The binder covers a surface of the Clp protease adapter protein ClpS, from Nitratidesulfovibrio vulgaris, that runs along one face of a helix and onto a neighboring strand and loops. Nonpolar side chains fill the middle of this surface, and charged ones border it. All structures and binding outcomes described here come from computation, not measurement.

Target sequence: MSNGPLAPGYDSDILVEDDVRLPRMYRVLLHNDDYTTMEFVVSILVEVFRKTAEQATAIMLAVHRDGVGECGVYTFEVAETKAAIVHARARREGYPLRCSTEEV

Starting minibinder, 92 residues: ELESREEVWEAVTEEEKAELFRILADFSKGKGIPYTEDMVADYVDVVDLLSEGGLEGEITGDTEAARKLRRLFRRMRPIVRRVRRRWRRRQQ

Folding the sequences together gives this model.
């Protein structure tokens, strides 16, 4: 008994391969509230999400204006951990800041 | 002085990169996930962040998912601490 040729899609561009998938990616979101200061939101974006001061300010304003702002896109473990870090830092300061993740 | 993810990643040796990729491969149980260097750098970043803030205990909860995450990061931590120490010596 001989084996057939290599499976389709192994040597070329995008083909449907259920078992060989890129990792699922998740966006991390910050949500507006009436208690967390703008300065704290900016500090989170710079320190946890590695944004420049200009990027962090723009995202903070989007959170304030739109109710939600995107902080970055990561693998599941990284996204969940960054969200947990945000919550830990916010609670330490007495803020109710919410950070969530969702599949891209 | 601000410490960028890129600056820390540049201090990671090729042998350390291989070890980090192996840890992730073990974590995914051989599913063949094609982690990129950018993705691995993100794992280094979060392990570094947890260490800097003393936040390792803040990844809490008794769910199996939470326990798996803590085990993953505990395996990476010695490598990340070595990288951080090397980076600091370069700054002196």
């Amino acid at each position: 008994m001989s084996n057939g040729p290599l499976a389709p899609g192994y040597d070329s561009d995008i083909l449907v391969e259920d078992d060989v998938r890129l990792p699922r990616m998740y966006r991390v979101l910050l949500h507006n509230d009436d208690y967390t200061t703008m300065e704290f939101v900016v500090s989170i974006l710079v320190e946890v999400f590695r944004k420049t001061a200009e990027q962090a300010t723009a995202i903070m304003l989007a959170v304030h204006r739109d109710g939600v702002g995107e902080c970055g896109v990561y693998t599941f473990e990284v996204a969940e951990t960054k969200a947990a870090i945000v919550h830990a830092r916010a609670r330490r300061e007495g803020y109710p800041l919410r950070c969530s993740t969702e599949e891209v | 002085e601000l410490e960028s993810r890129e600056e820390v990643w540049e201090a990671v040796t090729e042998e350390e990169k291989a070890e980090l990729f192996r840890i992730l491969a073990d974590f995914s149980k051989g599913k063949g996930i094609p982690y990129t260097e950018d993705m691995v750098a993100d794992y280094v970043d979060v392990v570094d962040l947890l260490s800097e803030g003393g936040l390792e205990g803040e990844i809490t909860g008794d769910t199996e998912a939470a326990r798996k995450l803590r085990r993953l990061f505990r395996r990476m931590r010695p490598i990340v601490r070595r990288v951080r120490r090397r980076w600091r010596r370069r700054q002196q």

Each candidate is compared with the parent sequence, the best design so far. Mutations are always in the binder, whose third helix supplies much of the interface.

The first candidate combines M39R and L69G. M39, in helix 3, rests against target P23, M25 and T75, while L69, in helix 4, meets target E77. The pair is predicted to be neutral, and the parent sequence stays. R39 keeps only target M25, and G69 has no lasting contact. New contacts from the binder's N-terminal end may offset these losses.

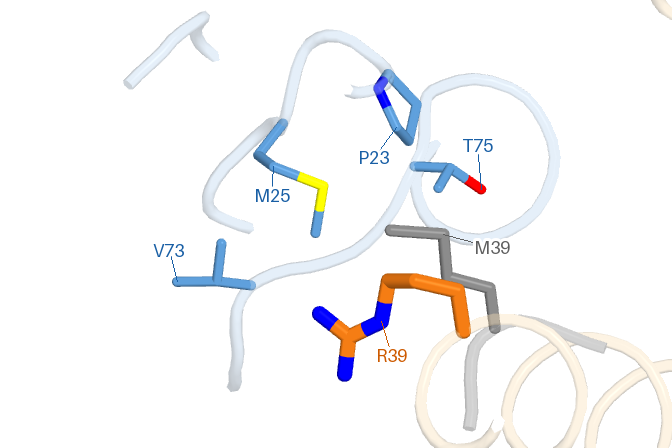
M39R beside target P23, M25, V73 and T75, with the old side chain gray, the new one orange and target residues blue. Here and below, any dashes link polar atoms that lie close in one sampled model; the text counts only contacts that most of the models share.

Next come Y43S and F73S. Y43, in helix 3, hydrogen-bonds to target T75 and E77 and lies against V78; F73, in helix 4, covers target T81. Predicted binding is far weaker. S43 only grazes target V78, and S73 makes no steady contact, suggesting that serine is too small to replace one or both rings.

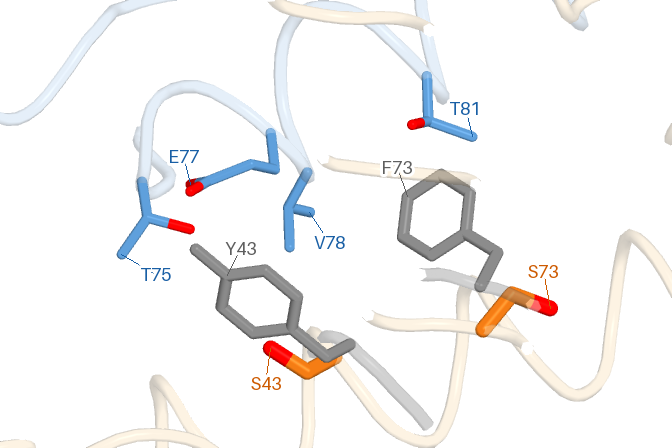
Y43S and F73S with target T75, E77, V78 and T81.

M39V and D42W change the methionine over target P23, M25 and T75 and a helix 3 aspartate that leans on target Y74 and V78. The combination is predicted to be highly damaging. The binder cannot be placed reliably, so contacts offer no explanation.

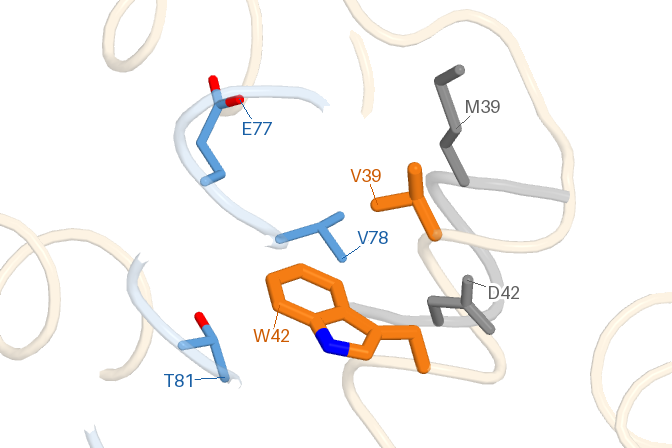
D42W and M39V near target E77, V78 and T81, with the old binder overlaid on the new pose.

Another candidate pairs M39V with D45Y, replacing a helix 3 aspartate that forms salt bridges with target R50 and K82. This is expected to hurt. V39 merely brushes target T75, as Y45 does target R50. Lost packing and lost charge pairing are both plausible causes.

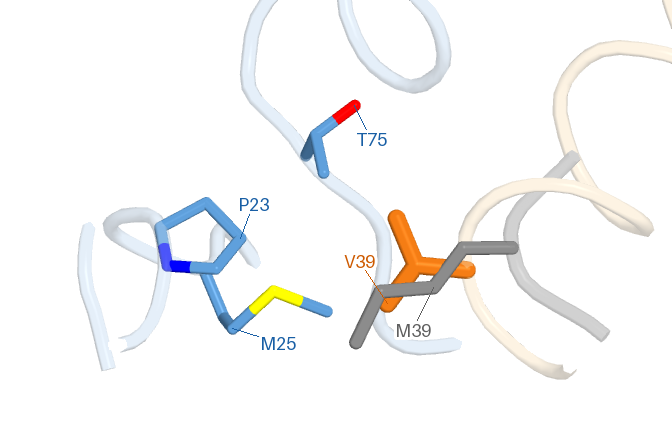
M39V with target P23, M25 and T75.

M39A shortens the same methionine, and the accompanying L55R replaces a loop leucine lying on target I85. The result is computed to be strongly unfavorable. A39 hardly reaches target T75 and V78, R55 finds no stable partner, and the binder shifts. Alanine probably leaves a gap, while arginine may be repelled by target R89 and R92.

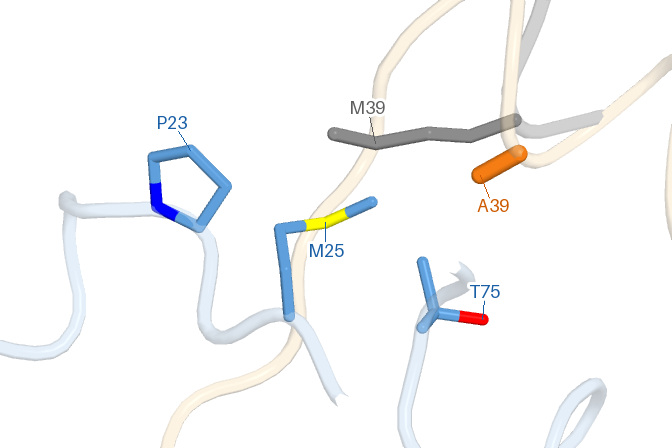
M39A with target P23, M25 and T75.

D42W and D45W exchange both the aspartate against target Y74 and V78 and the one paired with target R50 and K82. Predicted binding is much weaker, and the starting design remains the parent sequence. No dependable pose emerges, as with the earlier D42W candidate. Tryptophan may be too bulky there, though that mutation is not tested alone.

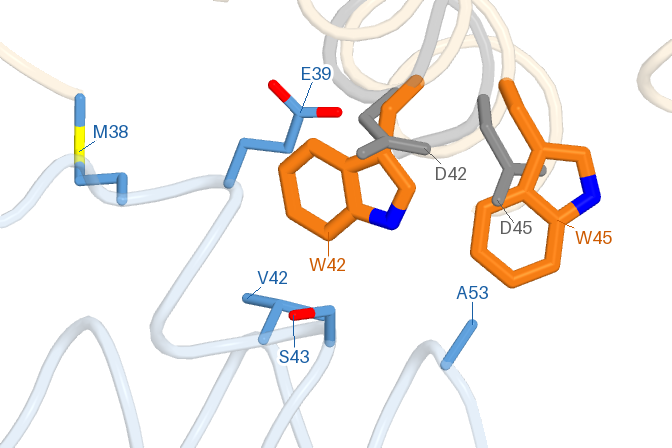
D42W and D45W with target M38, E39, V42, S43 and A53, the old binder overlaid on the new pose.

F27Y and L55E alter a helix 2 phenylalanine that touches target E77 and the loop leucine on target I85. They are predicted to be slightly beneficial, and both enter the parent sequence. Y27 keeps its packing and adds a hydrogen bond to target E77, while E55 forms salt bridges with target R89 and R92. Either could account for the gain, and an acid seems to suit this basic patch better than the earlier arginine.

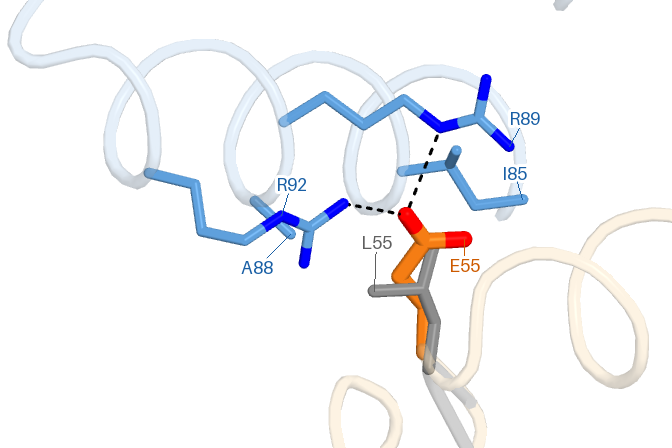
L55E with target I85, A88, R89 and R92.

G32Q and I33Y fall in the loop before helix 3, where G32 skims target R21 and I33 sits on target P23. The mutations are predicted to be tolerated, without gain, and are not kept. Y33 spreads across target R21, L22 and P23, and Q32 lightly touches target D19. Broader contact alone does not guarantee a better prediction.

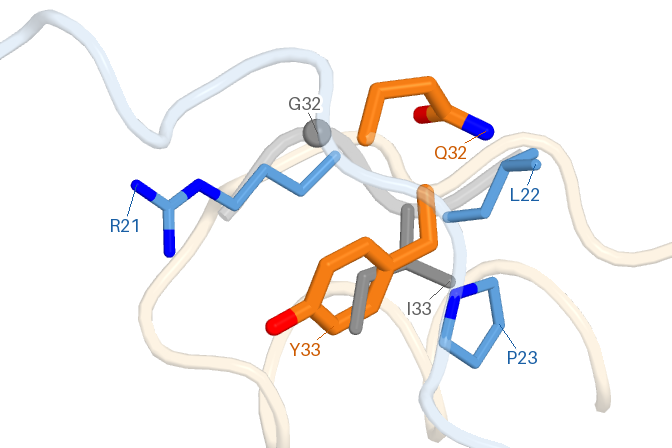
I33Y and G32Q with target R21, L22 and P23.

G53L and E58V replace a helix 3 glycine in faint contact with target R89 and R92 and a loop glutamate against target A88. Predicted binding is stronger, so both are carried forward. V58 settles onto target A84 and I85, whereas L53 only grazes target V48 and R89. A nonpolar valine on a nonpolar patch is a likely reason, although leucine may also steady the helix better than glycine.

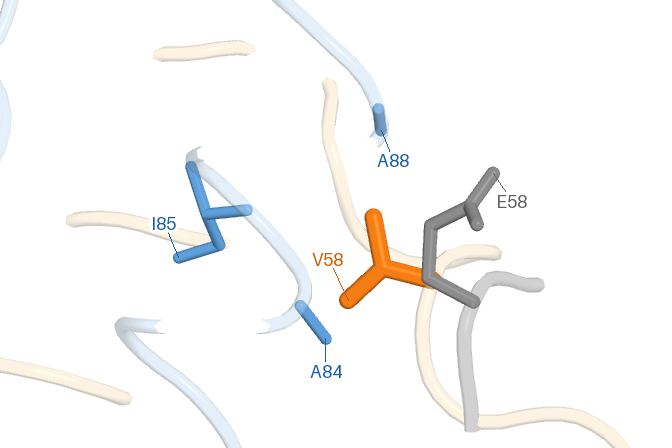
E58V with target A84, I85 and A88.

The next candidate carries V8L and L49T. V8, in helix 1, has no persistent target contact, and L49, in helix 3, lies against target V48 and R50 in the parent sequence. The pair is expected to help a little and is adopted. T49 hydrogen-bonds to target R50, which may favor a polar neighbor. L8 still makes no steady contact, but an effect through the binder's fold is possible.

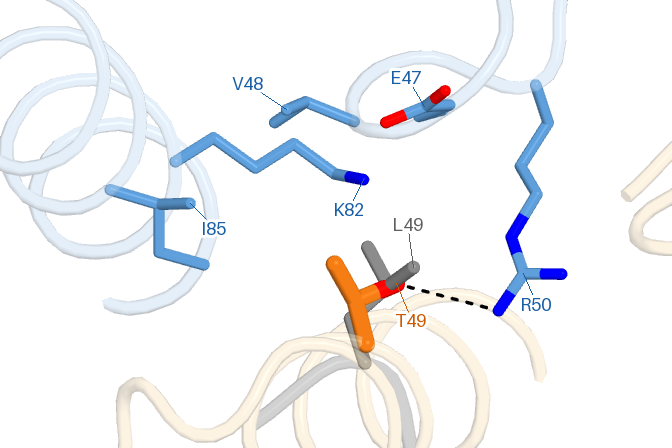
L49T with target E47, V48, R50, K82 and I85.

P34V and Y43F change a loop proline resting on target R21 and L22 and the tyrosine that hydrogen-bonds to target T75 and E77. This is computed to be slightly favorable, and both join the parent sequence. F43 gives up those hydrogen bonds but stays against target E77 and V78. V34 meets target V20, and the backbones of binder G32 and V34 hydrogen-bond to that of target R21. Replacing proline frees a backbone NH, which may let the loop pair with the target chain.

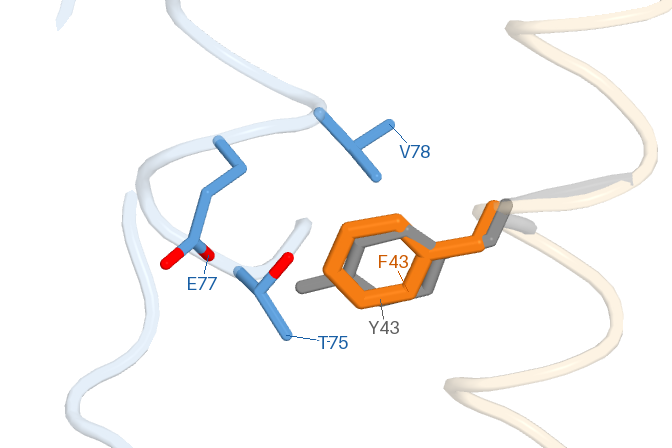
Y43F with target T75, E77 and V78.

M39I and L50W both lie in helix 3, where the methionine covers target P23, M25 and T75 and the leucine covers target T81 and I85. They are predicted to be mildly deleterious and are dropped. I39 loses target M25, and W50 keeps only a light touch on the leucine's partners. The branched isoleucine may lack reach, and tryptophan may fit poorly despite its size.

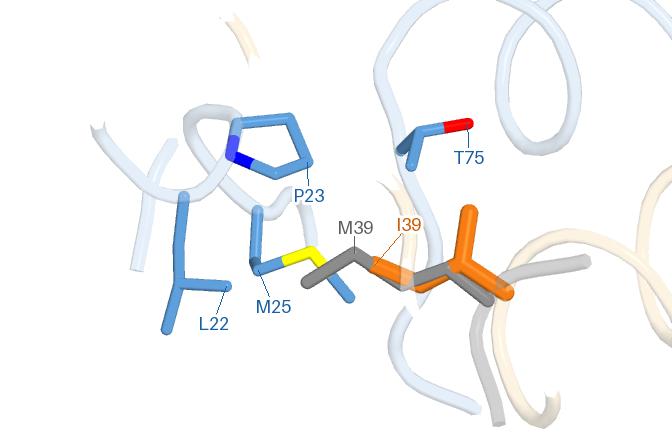
M39I with target L22, P23, M25 and T75.

V46E and E55W replace a helix 3 valine nestled among target V78, T81 and K82 and the glutamate that touches target I85 and pairs with R92. This candidate is expected to hurt badly. E46 keeps the valine's neighbors and forms a salt bridge with target K82, but binder D45 loses its own bridge to that lysine. W55 lies on target A88 and R92 without a charge to offer. Burying an acid, losing established salt bridges, or both could be responsible.

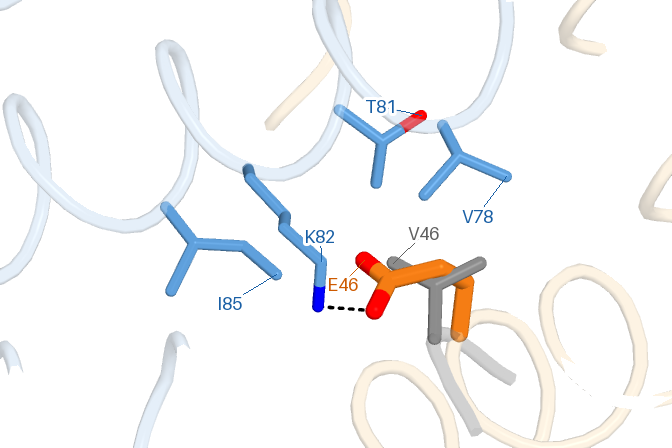
V46E with target V78, T81, K82 and I85.

F43Y and T49I modify the ring against target E77 and V78 and the threonine bonded to target R50. Predicted binding is essentially unchanged, so the parent sequence stands. Y43 regains hydrogen bonds to target T75 and E77, while I49 trades its hydrogen bond for packing against target V48 and R50. The effects may cancel, or both may be small.

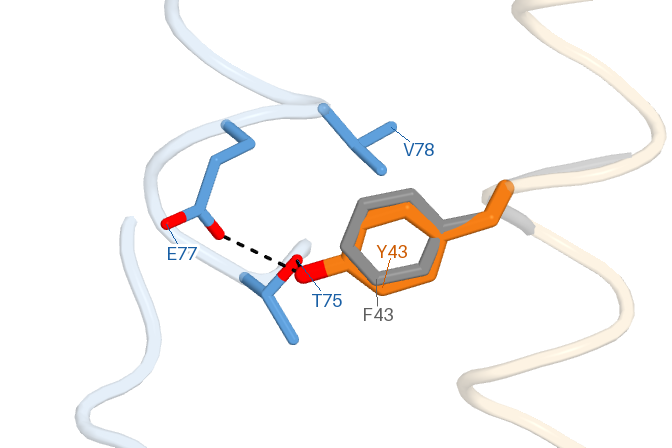
F43Y with target T75, E77 and V78.

The best design overall carries V8L, F27Y, P34V, Y43F, L49T, G53L, L55E and E58V. Its interface is modelled with confidence, and its predicted binding is far stronger than that of the starting design.

Final sequence: ELESREELWEAVTEEEKAELFRILADYSKGKGIVYTEDMVADFVDVVDTLSELGEEGVITGDTEAARKLRRLFRRMRPIVRRVRRRWRRRQQ

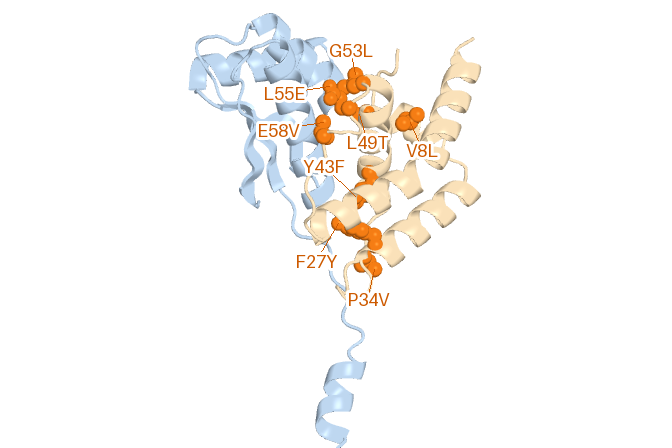
The whole final complex, with the target pale blue, the binder pale orange and side chains that differ from the start as orange spheres.

Against this target, the predictions favor a nonpolar center on binder helix 3: a long side chain such as methionine at 39, an aromatic ring at 43 with or without a hydroxyl, and valine and leucine at 46 and 50. Together these cover the target from P23 and M25 through V78 and T81 to I85, and a small nonpolar residue at binder position 58 extends the patch.

Around that center, they favor polar partners: acids at binder positions 45 and 55 for target R50, K82 and R92, tyrosine at 27 for target E77, and a loop backbone at 32 to 34 that can pair with target R21. Because the mutations come in pairs, these individual preferences are inferences. The predictions argue against shortening position 39, putting serine at both 43 and 73, placing bulky aromatics at 42, 45, 50 or 55, burying an acid at 46, or facing the target's arginines with another at 55.